The target is a ketosteroid isomerase-like protein from Pseudonocardiaceae.

Target sequence: MTTTDTTPAARIIAALDALDVDRELIADGATAWHNFDDLDMALVDTFESVRTIRTKVPDFRFTDVRTTAPGDDGISVARYTFRGTLPDGGEVAAHACLVVHSDGGKVTRIEEYLDTAQLAPILALLA

Starting antibody Fv (heavy chain H: and light chain L:, each numbered sequentially; target residues take no prefix): VH: QITLKESGPTLVKPTQTLTLTCTFSGFSMKSFVVFLSWIRQPPGKALEWLASILLDGGNVNNPSLKSRLTVTKDTSKNQVVLTMTNMDPVDTATYYCARFSILAISSGHYGIWGQGTLVTVSS VL: DIQMTQSPSSLSTSVGDRVTITCRASQDVDYLPAWYQQKPGKAPKLLIYAADLLASGVASRFSGSGSGTDFTFTISSLQPEDVATYFCQQLLDRPPTFGQGTKLEIK

Folding the sequences together gives this model.
Amino acid sequence: MTTTDTTPAARIIAALDALDVDRELIADGATAWHNFDDLDMALVDTFESVRTIRTKVPDFRFTDVRTTAPGDDGISVARYTFRGTLPDGGEVAAHACLVVHSDGGKVTRIEEYLDTAQLAPILALLA
Amino acid sequence: QITLKESGPTLVKPTQTLTLTCTFSGFSMKSFVVFLSWIRQPPGKALEWLASILLDGGNVNNPSLKSRLTVTKDTSKNQVVLTMTNMDPVDTATYYCARFSILAISSGHYGIWGQGTLVTVSS
Amino acid sequence: DIQMTQSPSSLSTSVGDRVTITCRASQDVDYLPAWYQQKPGKAPKLLIYAADLLASGVASRFSGSGSGTDFTFTISSLQPEDVATYFCQQLLDRPPTFGQGTKLEIK
Repeated sequence: MTTTDTTPAARIIAALDALDVDRELIADGATAWHNFDDLDMALVDTFESVRTIRTKVPDFRFTDVRTTAPGDDGISVARYTFRGTLPDGGEVAAHACLVVHSDGGKVTRIEEYLDTAQLAPILALLA
Repeated sequence: QITLKESGPTLVKPTQTLTLTCTFSGFSMKSFVVFLSWIRQPPGKALEWLASILLDGGNVNNPSLKSRLTVTKDTSKNQVVLTMTNMDPVDTATYYCARFSILAISSGHYGIWGQGTLVTVSS
Repeated sequence: DIQMTQSPSSLSTSVGDRVTITCRASQDVDYLPAWYQQKPGKAPKLLIYAADLLASGVASRFSGSGSGTDFTFTISSLQPEDVATYFCQQLLDRPPTFGQGTKLEIK
């Protein structure tokens, strides 16, 4: 049994990485939150963030994904590393953690914690 | 509630230096996914991006103006400051502070703007 | 710099009409352009991002389409409160550049 096939957290990371808005997985009205701006947004809009970054860093991706199974409260965790190659050939690695809320097999909310300083070289390309 | 407000002089003489302040509230500049930018609009003309500032103090300036622009921040006062040297009448414009966020309200776009302040450059 | 050229520069039409404004980029800007509404004396308001996605809280009569170099903004049924200047913006390359605007008026 692989961790990528069995957990809501693994499935939502795979969906984001594939830019596949999976309506069987993502509940209507699902929300996203990030520690760096403390704002709620529609979860599905986070797919556009990945797509936007890839206009400057085409190999931007989620790597080293490790997840937990949901507890009785429907909460699970993913840990992963964002990676990408800058136009000058430099490599970026940024570690992140995602708290995933699920209910009835659907993801209802994601909360992402990361150190934006590790992503800063990629984000500067978008400014 | 997120707010941005520009302040500074409304009249500047040619050759003088313009200093404008953007005071913000309702979000943190601790994040590299949120930028504040200065954008100007001459009367009846297109908007022109001037500069963006990252939380770590890194600047990206419009190349056509790069030697004239400095953007700094004071996080203790929730302020970003634009300094533009050697003002000329062609620099007469409304100057806006705007918030760019990749991951928040307007994925990768300027979703939040200040009211703007008109700066007239004349003798 | 990437130039964004809008057409038409001004447009006068009736309440209830369909409005179409186009924006052409001087080079491929992918699917990234945004559309803004600006009323006199006010700051721009984001309506459309990523060429065709509606910003939060924006009326469904507004829409966008296109990719590459040719982009279209549409108001399906013009309302009195839609009198404004509309403009596009590319975000692919620095400096991010704006179209010169289309002034929309009601006959």

Every structure and binding effect described here is a computational prediction, not a measurement.

## L:L32Q

Is L:L32Q beneficial, detrimental or neutral? Detrimental, by prediction. In CDR-L1, L:Leu32 rests against Thr52 on a target helix, whereas the glutamine cannot be placed reliably. A nonpolar side chain may suit the threonine's methyl group better than a flexible amide does. The leucine stays.

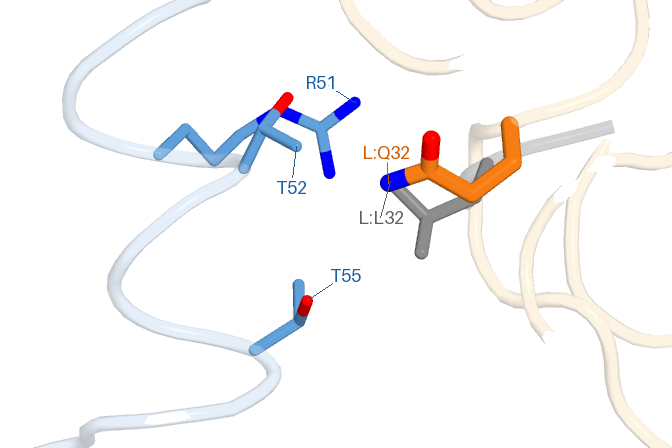
L:L32Q near Arg51, Thr52 and Thr55, with the old side chain in gray, the new one in orange and target residues in blue. The close-ups each come from a single predicted structure, whose polar contacts are dashed; a bond that most other predictions lack is treated as absent in the text.

## H:F32Y/L:D30T

Would H:F32Y/L:D30T make a stronger or weaker binder? Far stronger in the model, and this mutant becomes the best design so far.

In CDR-H1, H:Tyr32 covers Thr116, Ala117 and Ala120 as the phenylalanine did, though without the backbone hydrogen bond to Thr116. In CDR-L1, L:Asp30 only grazed Thr55, while L:Thr30 lies against Arg51 and Thr52 and hydrogen-bonds to the latter. Threonine's methyl and hydroxyl plausibly suit both jobs.

The binder also shifts, bringing H:Ala104 onto Asp37 and Met41 and parting H:Ile2 from Leu39. Neither substitution can take the credit alone.

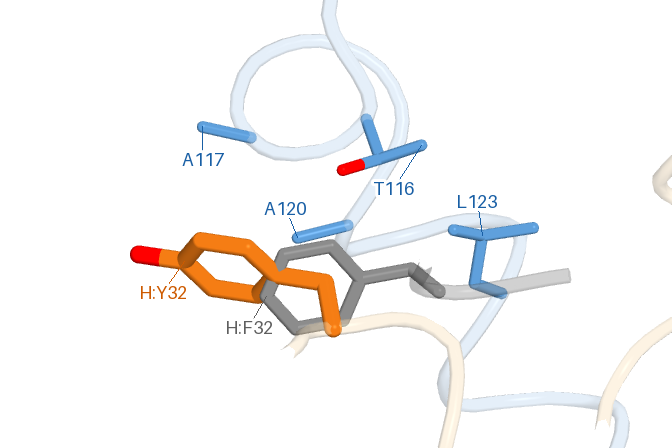
H:F32Y beside Thr116, Ala117, Ala120 and Leu123.

## L:L92W

What's the binding outcome of L:L92W? A predicted reduction, so the substitution is dropped. This CDR-L3 position keeps its backbone hydrogen bond to Lys56, but the indole adds no packing, and L:Thr30 loses its contacts with Arg51 and Thr52. The extra bulk may disturb the neighboring loop.

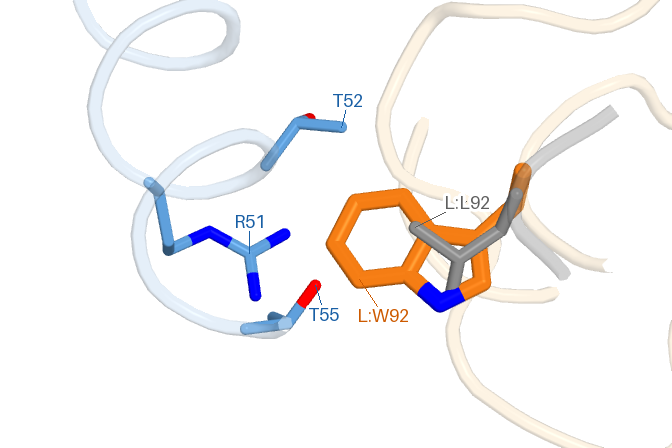
L:L92W with Arg51, Thr52 and Thr55.

## H:Y32G/H:F35V

Would H:Y32G/H:F35V compromise the binder's hold? Yes, the prediction is a looser hold, and neither substitution is kept.

H:Gly32 has no side chain to replace the ring over Thr116, Ala117 and Ala120, and it only brushes the target. Further along CDR-H1, H:Val35 still meets Ala127 as the phenylalanine did. A salt bridge between L:Asp28 and Arg51 also disappears. The missing tyrosine is a plausible cause, though the two effects cannot be separated.

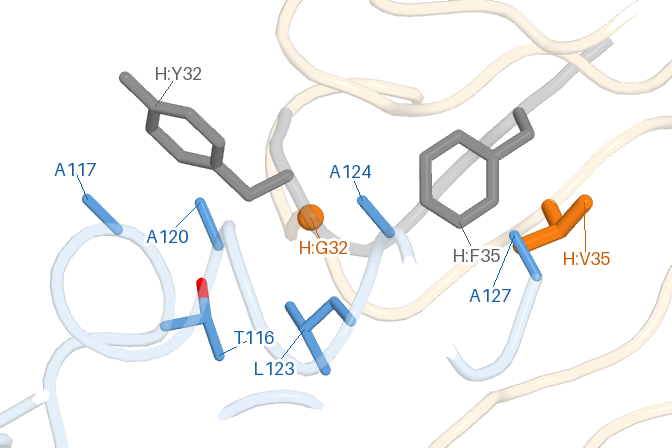
H:Y32G/H:F35V along the target stretch from Thr116 to Ala127.

## H:L55W

Does H:L55W leave binding increased, decreased or unchanged? Predicted binding is increased, and the substitution joins the best design so far.

H:Leu55 in CDR-H2 had no consistent partner. H:Trp55 reaches Ala120, Leu123 and Ala124, which share one face of a helix. The small alanines probably leave room for a broad ring to settle beside the leucine. In addition, H:Ser31 gains a backbone hydrogen bond to Thr116, and H:Phe35 picks up Leu126.

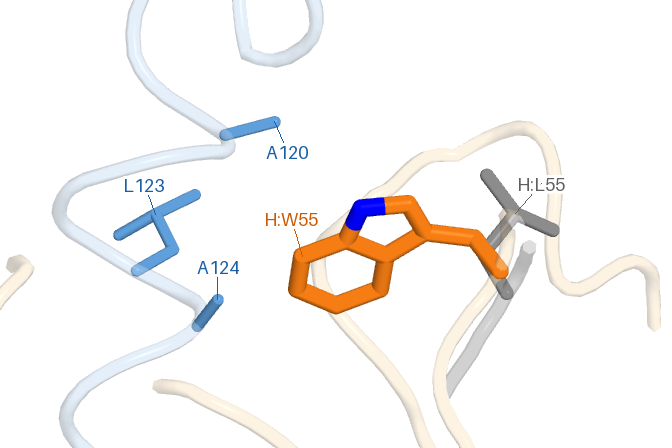
H:L55W beside Ala120, Leu123 and Ala124.

## H:Y32A/H:V60F

Is H:Y32A/H:V60F an improvement in binding? No, it is a predicted regression and is set aside.

H:Ala32 retains Thr116 and Ala120 but gives up Ala117, and the bond from H:Ser31 to Thr116 goes too. In CDR-H2, H:Phe60 merely trades the valine's faint contact with Ala127 for one with Ala124. As with glycine, a small residue at H:32 may cover too little of the helix, although it again comes with a second substitution.

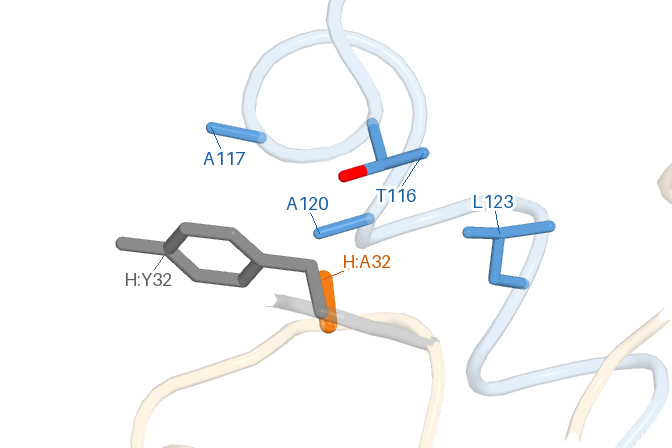
H:Y32A with Thr116, Ala117, Ala120 and Leu123.

## L:L92W on a new background

With H:Trp55 present, is L:L92W beneficial, detrimental or neutral? It is again predicted to be detrimental, so L:Leu92 remains.

This time the indole does reach Thr52 and Thr55, but the backbone bond to Lys56 is lost. So are the salt bridge from L:Asp28 to Arg51 and the bond from L:Arg94 to the Ala124 backbone. Both attempts suggest that fitting tryptophan here costs other light-chain contacts.

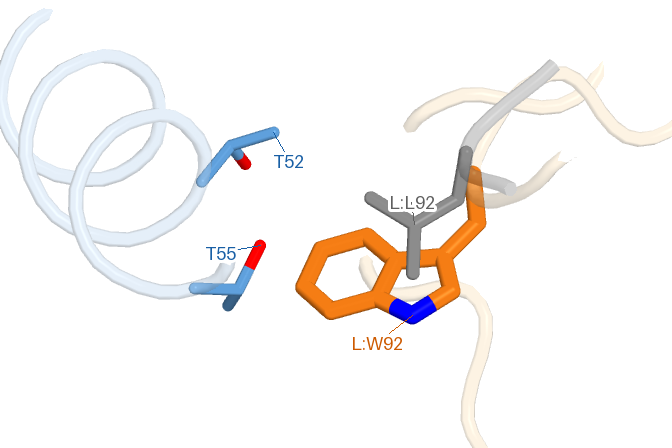
L:L92W next to Thr52 and Thr55.

## L:D28G/L:Y31F

Would you call L:D28G/L:Y31F a stronger or weaker binder? Far weaker, as computed, and it is not carried forward.

Glycine removes the carboxylate that paired with Arg51. L:Tyr31 lay against Glu48 and hydrogen-bonded to Ser49, while L:Phe31, lacking the hydroxyl, sits on Thr52 instead. Two heavy-chain contacts with Leu126 also vanish. This polar helix face appears to reward polar partners in CDR-L1, though each substitution's share is unknown.

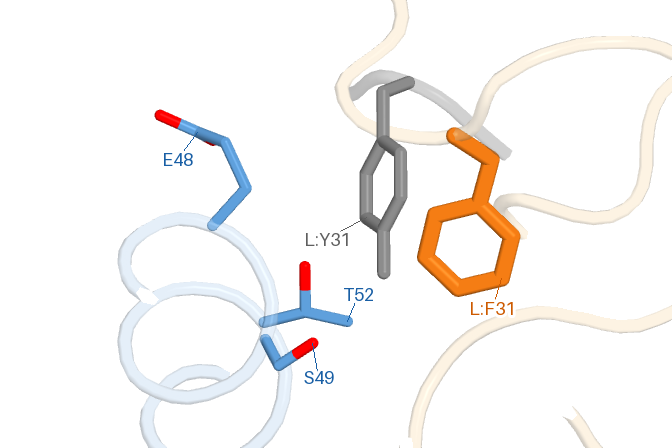
L:Y31F with Glu48, Ser49 and Thr52.

## H:A104I/H:S107I

What happens to binding with H:A104I/H:S107I? The model predicts a reduction, leaving the best design so far unchanged.

In CDR-H3, H:Ala104 touches Met41 and bonds through its backbone to Asp37 and Ser49. Isoleucine adds packing against His34, Thr46 and Ser49 but forfeits the Ser49 hydrogen bond. Position H:107 stays marginal, skimming Met41 instead of Leu126. Elsewhere, contacts with Leu114 and Leu126 are lost, while L:Asp93 gains a salt bridge to Lys56. The added bulk may unseat the loop from its nonpolar partners.

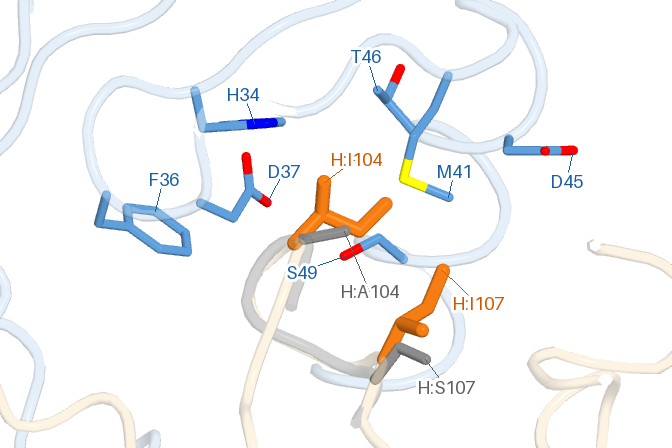
H:A104I/H:S107I among target residues including His34, Asp37, Met41, Thr46 and Ser49.

## H:F100L/H:I105P

Is H:F100L/H:I105P likely to compromise the hold on the target? Yes, severely according to the prediction, and the pair is discarded.

H:Ile105 in CDR-H3 nestles among His34, Phe36, Ile53, Leu114 and Leu119, a largely hydrophobic pocket. Proline keeps no lasting contact, while H:100 goes from having no regular partner to grazing Leu126. The binder shifts, and H:Trp55 comes away from Leu123 and Ala124. Withdrawing the isoleucine and constraining the backbone with proline is the likeliest explanation, though it is not tested alone.

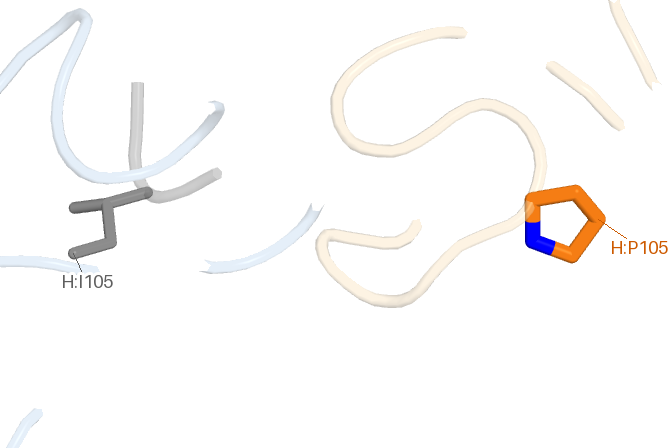
H:I105P with the old binder laid onto the new pose and no target residue near enough to draw.

## H:F35V/H:A104P

Is binding increased, decreased or unchanged by H:F35V/H:A104P? Decreased in the model, so both existing residues stay.

H:Val35 keeps Ala127 but falls short of Leu126. H:Pro104 only brushes Asp37, losing the alanine's two backbone bonds and its contact with Met41. Proline has no amide hydrogen to donate and may also distort the loop, since neighboring H:Ile105 loses Phe36, Leu114 and Leu119.

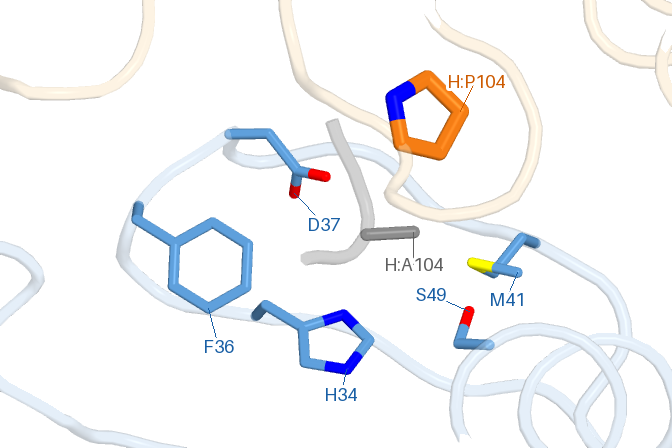
H:A104P with His34, Phe36, Asp37, Met41 and Ser49.

## H:F35Y/L:L92A

Does H:F35Y/L:L92A improve binding? No, the computed result is a regression, and the mutant is left behind.

Like valine, H:Tyr35 holds Ala127 but not Leu126, so an aromatic ring alone does not secure that contact. L:Ala92 loses the backbone bond to Lys56, suggesting that the leucine side chain helps position its own main chain. H:Ile105 also slips off Leu114. Either substitution could be responsible.

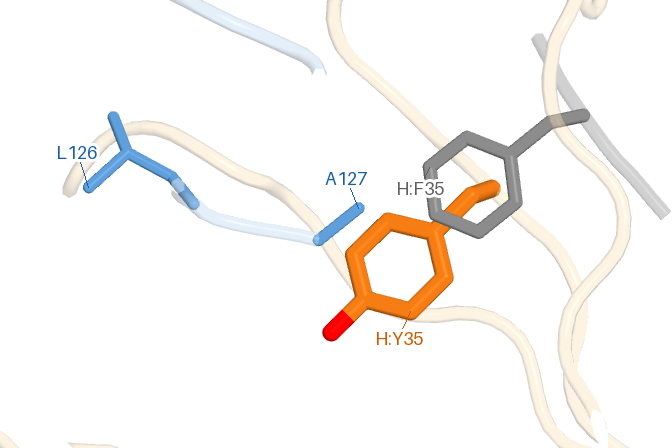
H:F35Y beside Leu126 and Ala127.

## H:W55Y

Which describes H:W55Y best: beneficial, detrimental or neutral? Strongly detrimental, the prediction says, so tryptophan is retained.

Tyrosine keeps Ala120 but loses Leu123 and Ala124. The contacts that arrived with tryptophan, from H:Ser31 to Thr116 and H:Phe35 to Leu126, leave with it. With both leucine and tyrosine faring worse, the indole's broad nonpolar surface seems to be what matters.

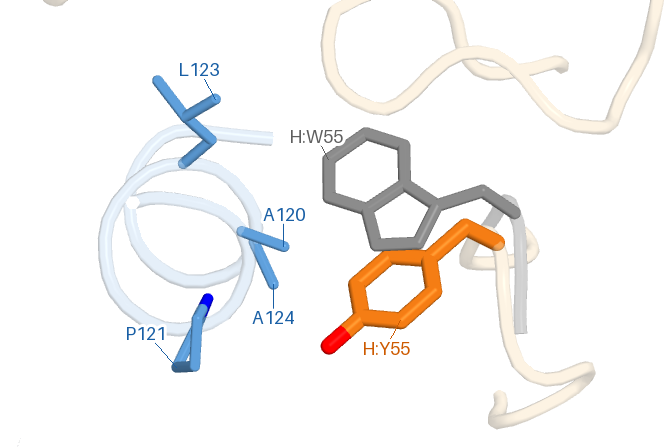
H:W55Y with Ala120, Pro121, Leu123 and Ala124.

## H:S31N/H:I102V

Would H:S31N/H:I102V give a stronger or weaker binder? Stronger, by prediction, making this the best design so far.

In CDR-H1, H:Asn31 makes the same backbone bond to Thr116 as serine. In CDR-H3, H:Val102 keeps the isoleucine's contact with Leu126 and exchanges Leu123 for Phe36, while H:Phe100 now reaches Leu126. The smaller valine may let the loop settle more snugly, but these modest changes do not clearly explain the gain or show which substitution supplies it.

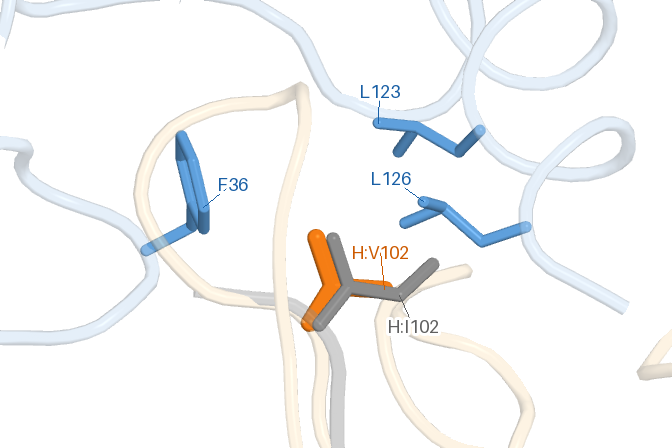
H:I102V with Phe36, Leu123 and Leu126.

## What this target wants

The overall best design carries H:S31N/H:F32Y/H:L55W/H:I102V/L:D30T. It is predicted to bind far better than the start, with a confidently modelled interface.

Final sequence: VH: QITLKESGPTLVKPTQTLTLTCTFSGFSMKNYVVFLSWIRQPPGKALEWLASILWDGGNVNNPSLKSRLTVTKDTSKNQVVLTMTNMDPVDTATYYCARFSVLAISSGHYGIWGQGTLVTVSS VL: DIQMTQSPSSLSTSVGDRVTITCRASQDVTYLPAWYQQKPGKAPKLLIYAADLLASGVASRFSGSGSGTDFTFTISSLQPEDVATYFCQQLLDRPPTFGQGTKLEIK

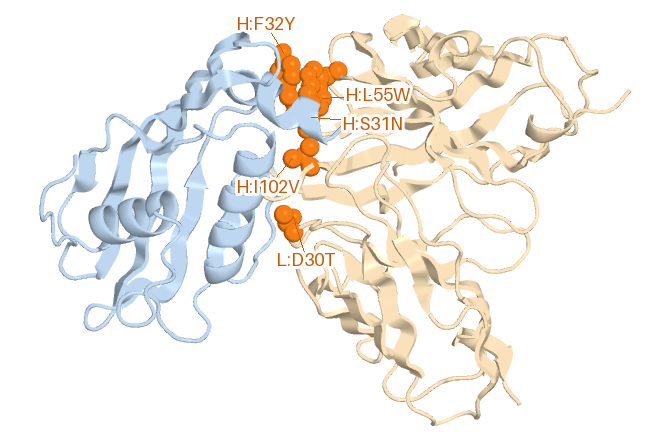
The whole final complex, with the target in pale blue, the binder in pale orange and side chains that differ from the start as orange spheres.

The predictions favor broad rings along the target's stretch from Thr116 to Ala127. Tryptophan at H:55 has the clearest support, while the case for H:Tyr32 and H:Phe35 rests on paired substitutions.

In CDR-H3, they favor a branched hydrophobic side chain at H:105, where isoleucine ends up among Phe36, Ile53, Phe82, Leu114, Leu119 and Leu123. Compact neighbors go with it: H:Val102, and H:Ala104 with its backbone bonds to Asp37 and Ser49.

Along the helix from Glu48 to Lys56, the preferred light chain offers a mix of polar and nonpolar groups. It places a carboxylate at L:28 for Arg51, threonine at L:30 for Thr52, tyrosine at L:31, and leucines at L:32 and L:92.

The predictions argue against glutamine at L:32, tryptophan at L:92 and tyrosine at H:55. They also disfavor mutants that shrink the CDR-H1 rings, remove the carboxylate and hydroxyl from L:28 and L:31, enlarge H:104, or put proline at H:104 or H:105.